The target was a bacterial acyl carrier protein, a small acidic protein that carries growing fatty acid chains between enzymes. Its binding site spanned helices and a loop, with negatively charged side chains around a hydrophobic patch.

The target sequence: MTREEVLTLIRTHLADELAIEPGGITVETRFREDLEADSLDLYTLVQELEDTYGVQMSDEQAARILTVGQAVDFVLASGVADREPRT

The starting design, a minibinder of 93 residues: PSAAEIRAELEATPAYFERRYRDRHEQLGEAKRNLAEAVRRAREEGGEEEEAEARKARRVLRITIIAIGEVPINPPRRERTLLRMLAEELAAQ

A model of the two together, with the target as the first chain:
Amino acid sequence: MTREEVLTLIRTHLADELAIEPGGITVETRFREDLEADSLDLYTLVQELEDTYGVQMSDEQAARILTVGQAVDFVLASGVADREPRT
Amino acid sequence: PSAAEIRAELEATPAYFERRYRDRHEQLGEAKRNLAEAVRRAREEGGEEEEAEARKARRVLRITIIAIGEVPINPPRRERTLLRMLAEELAAQ
């Protein structure tokens, strides 16, 4: 998985859930202040990331994720152990 | 985006938030039913798995109630943004 793939998934999820254009969503976009996302929107995004990438996000970790870029960074950091092939 | 597209989005904005509010109330009903079922199963079948499902169902219900209160009844930020975009697009004509 690449940064661009993760960003695209998040953009697509948010655009679909919020009925907005994905092109305006950037790594600096704030879920609540910029997109008017509510707590259930954020919960479903977390569930989508966990289902798609196999990541696990505690409530504390989720509370610190305020922007799209932070969500992307969390997924990439959690996937680091899976990037190297096993021999 | 064109002035026509921006105008259409403005006209759709009240319906957009009405739909979100309606969806949240439907999800509230579902969360209540799921909690009732999870509690029933925990009482009748017991076990940690059933109690964990009941805890998750309570969490989902709480989050859904919180989210209903967060849906803007008057979403002035979105409307102001669209009006600004429309004014800019019309000025460019």

Every structure and binding outcome here was predicted by computation, and none was measured.

On the binder's first helix, R20 and R24 each formed salt bridges with target D38 and D41. Binder Y16 lay against target L18 and hydrogen-bonded to its backbone, F17 met target E36, and R24 and Q27 rested on target L40. On the second helix, R59, V60, I63 and A67 together covered target L40 and Y43, with R59 also pairing with target D59. Farther along, binder E70 engaged target R32 and S39, and R77 leaned on target E36.

Each step applied changes to the baseline, meaning the best design up to that point. All changed positions belonged to the binder.

Given R to M at position 20 and E to I at position 70, the first step's variant was expected to fall far short of the baseline in binding. It could not be placed reliably on the target. R20 had paired with target D38 and D41, and E70 with target R32. Hydrophobic side chains cannot form such salt bridges, so either change could have been responsible.

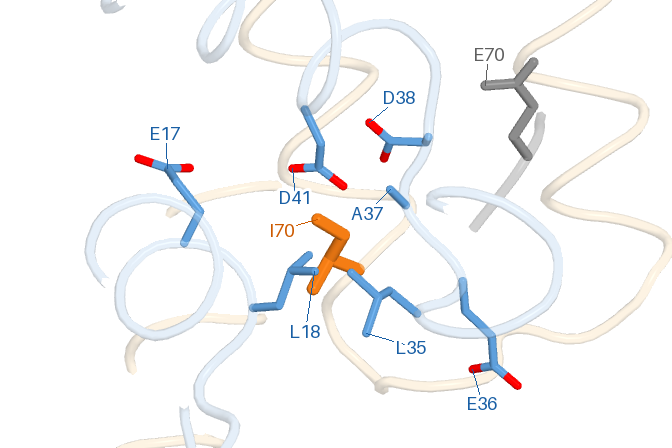
E to I at position 70, laid onto the earlier pose, with the old side chain gray, the new one orange and target residues, including E36, D38 and D41, blue. The close-ups each come from a single predicted structure, whose polar contacts are dashed; some don't hold up in repeat predictions, and the text doesn't count them.

Step two changed E to D at position 9 and R to E at position 20. Predicted affinity worsened sharply, and no dependable complex emerged. E9 had made no lasting contact, so the likelier cause was position 20, where a negative charge would face target D38 and D41 and turn attraction into repulsion.

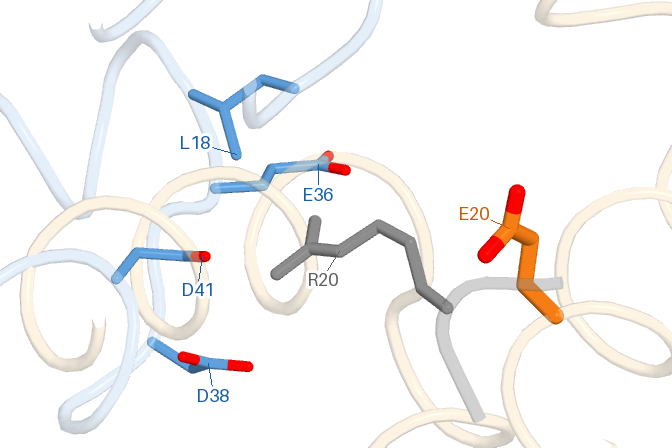
R to E at position 20, superimposed on the earlier pose beside target L18, E36, D38 and D41.

With R to E at position 24 and R to K at position 77, the binder in step three was expected to bind far less tightly. Its placement became uncertain. R24 had paired with target D38 and D41, which would repel a glutamate. That seemed more damaging than exchanging positive residues beside target E36, although the effects were not separated.

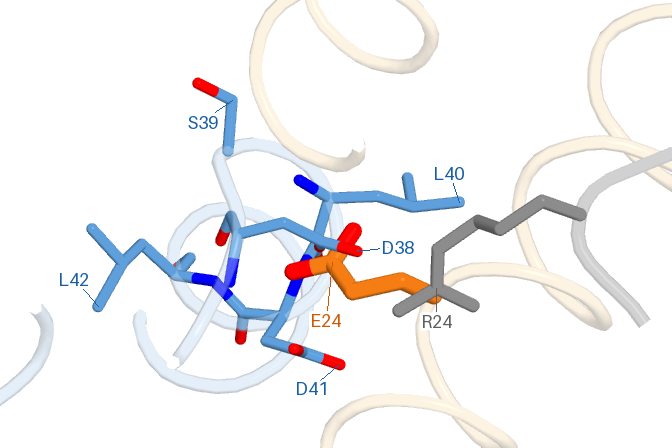
R to E at position 24, overlaid on the earlier pose with target D38 through L42.

Given E to L at position 70 and P to Y at position 75, step four's design was predicted to bind much more weakly than the baseline, with no convincing bound arrangement. P75 had no stable contact, whereas E70 had paired with target R32 and hydrogen-bonded to the side chain and backbone of target S39. Leucine offers none of that polar chemistry, which plausibly explained the loss.

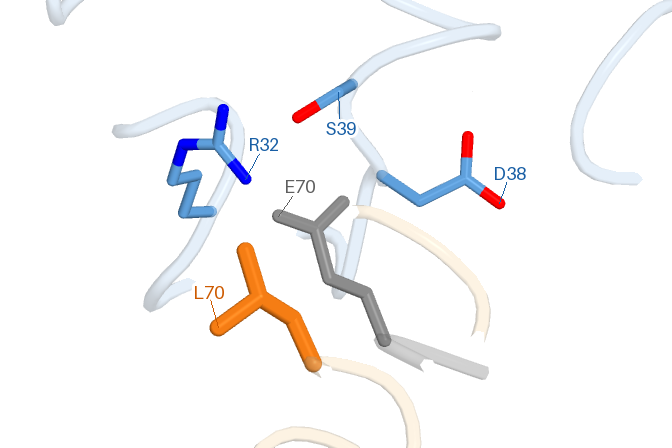
E to L at position 70, set onto the earlier pose near target R32, D38 and S39.

Step five made a single change, R to T at position 78. Computed affinity dropped steeply, and the binder's position could no longer be trusted. R78 had only grazed target I20 and E36, so its contacts did not explain so large an effect.

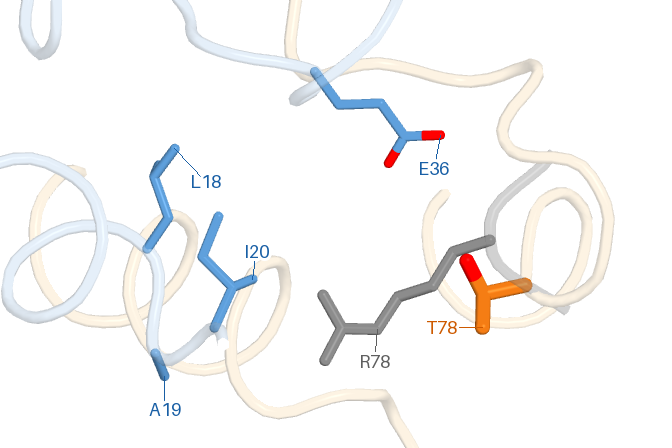
R to T at position 78, laid over the earlier pose with target L18, A19, I20 and E36.

With I to Q at position 66 and E to R at position 70, step six was expected to loosen binding greatly. No reliable complex was found. I66 had merely brushed target S39. An arginine at 70 would relieve the charge conflict that E70 had with target D38, but create another with its former partner, target R32, probably a poor trade.

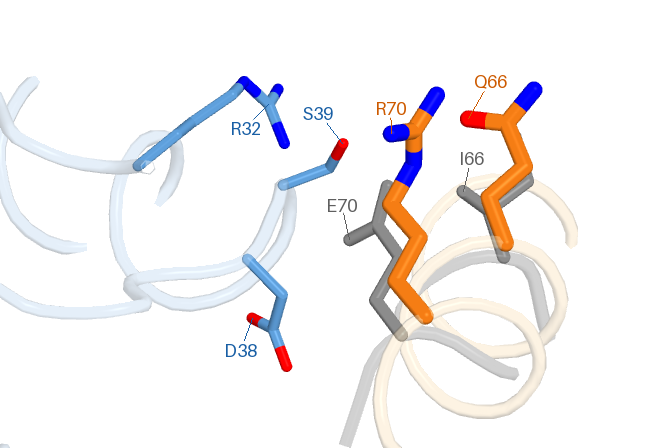
E to R at position 70 and I to Q at position 66, with target R32, D38 and S39.

Given R to M at position 78, the variant in step seven was predicted to trail far behind the baseline in binding, again without a settled placement. Methionine is long and flexible like arginine, but uncharged like threonine. The shared result suggested that positive charge mattered near target E36, despite little direct contact. The starting design remained the baseline.

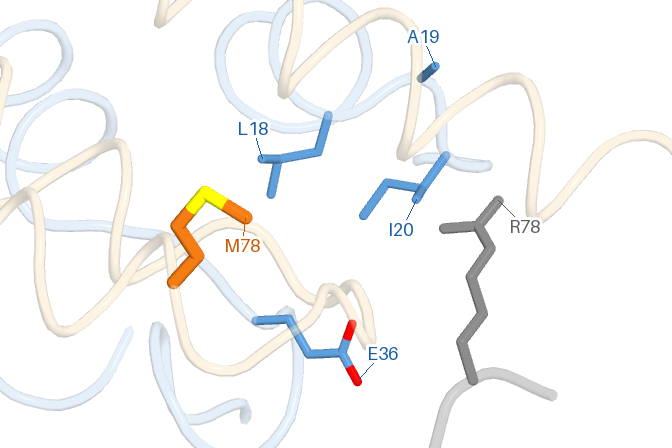
R to M at position 78, superimposed on the earlier pose near target L18, A19, I20 and E36.

Step eight introduced A to V at position 3 and P to H at position 72. Predicted affinity improved, and both changes entered the baseline. Neither new residue held a contact, although P72 had lightly touched target E36. Nearby, however, binder N74 now rested on E36 and hydrogen-bonded to its backbone, while binder R78 formed a salt bridge with it. Removing a rigid proline may have let this segment settle against the target loop, but a contribution from V3 could not be excluded.

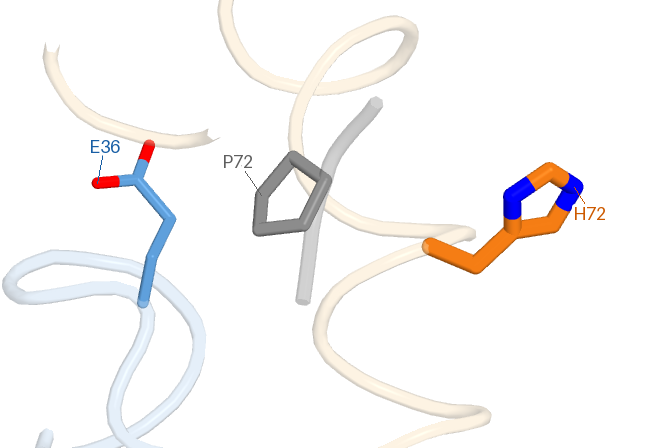
P to H at position 72, shown with target E36.

With F to M at position 17 and R to A at position 20, step nine's binder was expected to hold the target far less tightly, and its bound geometry was unresolved. Alanine could not replace R20's salt bridges to target D38 and D41. Losing F17's ring beside target E36 may also have hurt, but the removal of R20 was the common thread with steps one and two.

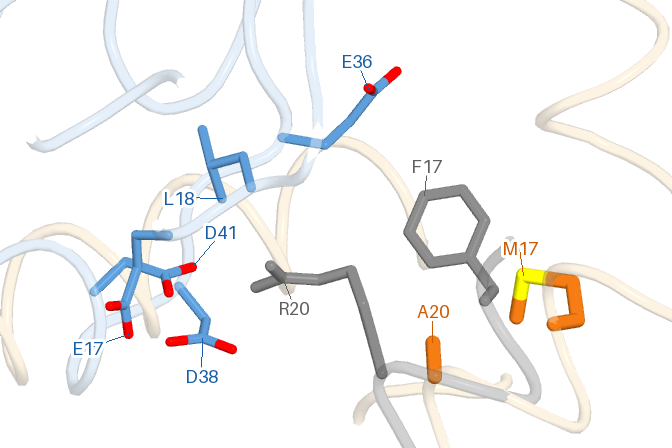
R to A at position 20 and F to M at position 17, overlaid on the earlier pose with target E17, L18, E36, D38 and D41.

Given R to I at position 59, step ten's variant was expected to fall short of the baseline in binding. Arginine had lain against target Y43 and paired with target D59. Isoleucine lost the salt bridge and only skimmed the ring, suggesting that this position needed reach and a positive tip.

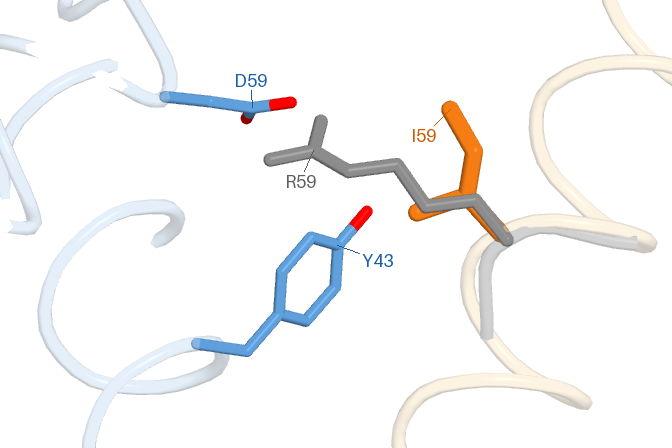
R to I at position 59, with target Y43 and D59.

Step eleven changed F to Y at position 17 and R to L at position 24. Modelled affinity worsened greatly, leaving no trustworthy complex. Leucine might have suited target L40, but it could not reproduce R24's pairing with target D38 and D41. Lost charge was a likely cause, though the new hydroxyl near target E36 might have contributed.

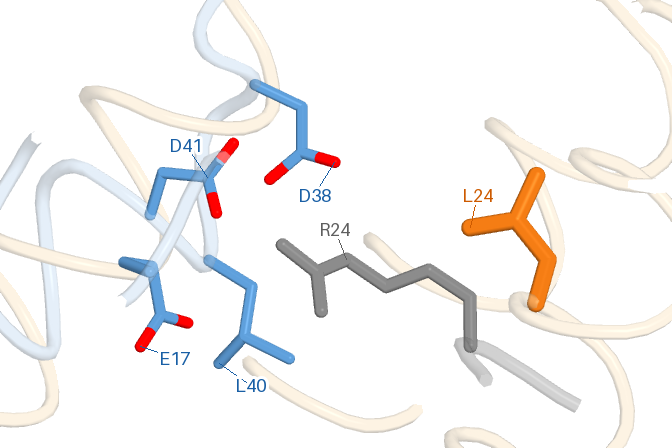
R to L at position 24, placed on the earlier pose with target E17, D38, L40 and D41.

With P to V at position 76, the binder in step twelve was expected to bind more tightly, and it became the baseline. Neither residue consistently touched the target, so contacts did not explain the gain. Proline restricts the backbone and lacks the amide hydrogen used in helical hydrogen bonds, so replacing it may have helped the second helix.

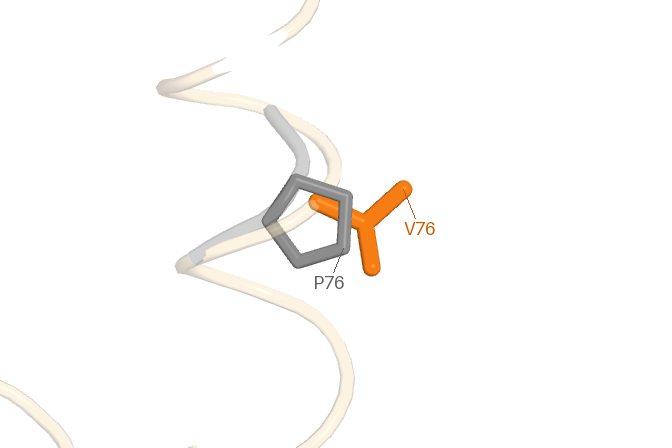
P to V at position 76, with no target residue near enough to be drawn.

Given R to K at position 59 and P to K at position 75, step thirteen's design was predicted to surpass the baseline in binding by a wide margin, and both changes were kept. In the preceding baseline, R59 had paired with target D59 but no longer sat firmly against target Y43. K59 did both, while binder F17 eased away from target E36. K75 made no persistent contact, though it removed another proline and added positive charge to the partner of an acidic protein. Either change, or both, could have produced the gain.

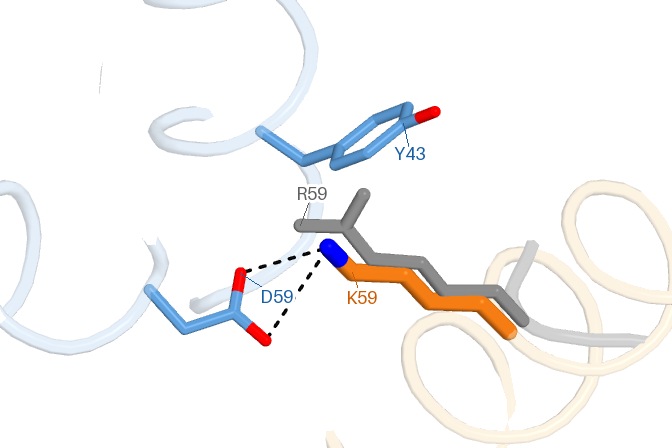
R to K at position 59, alongside target Y43 and D59.

Step fourteen brought F to I at position 17 and I to Y at position 66. Predicted affinity worsened, so the baseline stood. The old residues had made glancing contact with target E36 and S39, respectively, and their replacements kept no regular contact. Those light touches may have helped, but they were only a thin explanation.

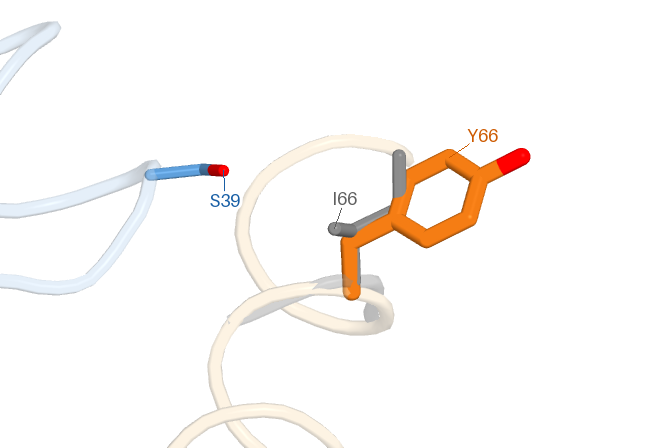
I to Y at position 66, shown with target S39.

With R to E at position 7 and R to K at position 24, step fifteen's variant was expected to bind about as tightly as the baseline, and it was not adopted. Position 7 stayed out of the interface. K24 preserved the salt bridges to target D38 and D41 and lay against target D38 and L40. Set beside the glutamate and leucine variants, this suggested that positive charge mattered more here than arginine's particular shape.

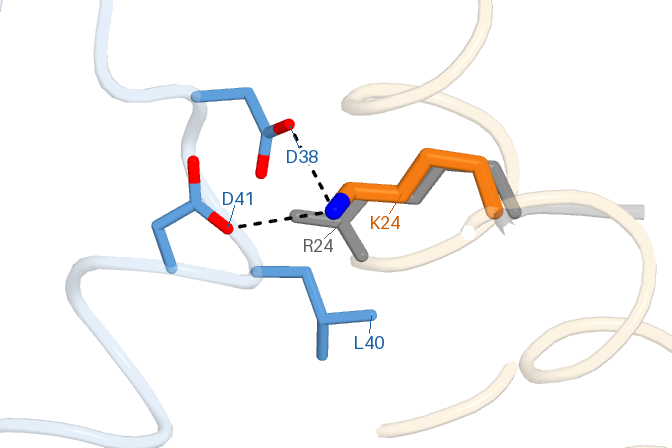
R to K at position 24, with target D38, L40 and D41.

Given A to I at position 67, the design in step sixteen was predicted to bind far more weakly than the baseline, and no credible placement was found. Alanine's methyl group had nestled against target D38 and L40. A larger, branched side chain probably had no room there and pushed the surfaces apart.

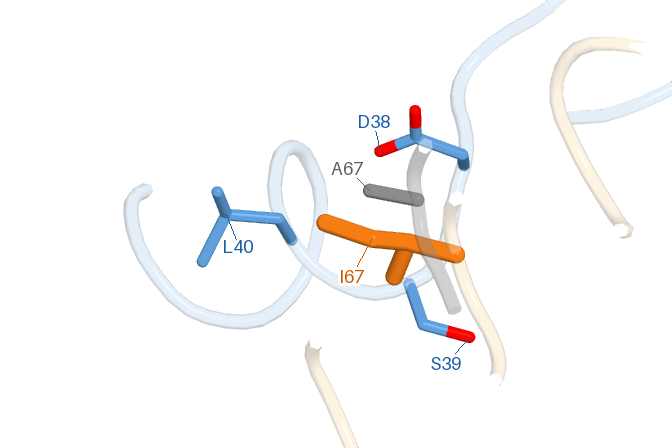
A to I at position 67, with target D38, S39 and L40.

The best design overall came from step thirteen and carried the new residues V3, K59, H72, K75 and V76. Its interface was modelled with confidence, and it was predicted to bind far better than the starting design.

The final sequence: PSVAEIRAELEATPAYFERRYRDRHEQLGEAKRNLAEAVRRAREEGGEEEEAEARKARKVLRITIIAIGEVHINKVRRERTLLRMLAEELAAQ

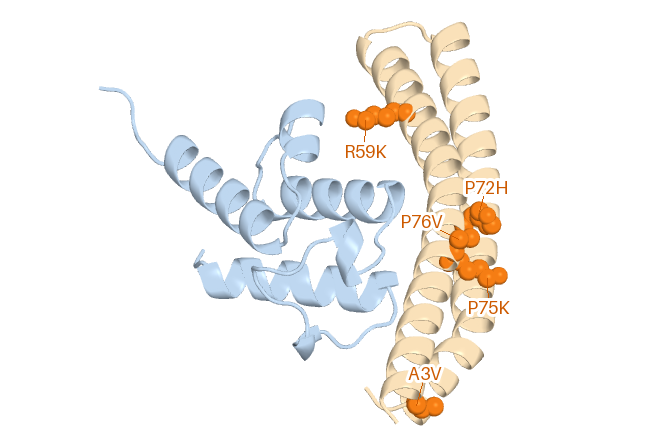
The whole final complex, with the target pale blue, the binder pale orange and side chains that differ from the start as orange spheres.

The predictions favored a binder that met the target's acidic residues with positive charge. That meant arginine at position 20 and arginine or lysine at 24, facing target D38 and D41, along with arginine at 78 near target E36. Position 59 called for a long positive side chain, lysine in the best design, to reach target Y43 and D59. Glutamate at 70 suited target R32 and S39, although positions 20, 24 and 70 were only ever changed together with others.

In the favored interface, binder Q27, V60, I63, T64 and a small A67 covered the patch around target L40 and Y43, while binder Y16 and N74 hydrogen-bonded to the target backbone. Every gain included replacing a proline, at 72, 75 or 76, though doing so at 75 did not rescue a variant lacking E70. The predictions argued against neutralizing or reversing the interface charges, adding bulk at 67, and assuming that a residue with little contact could be changed freely.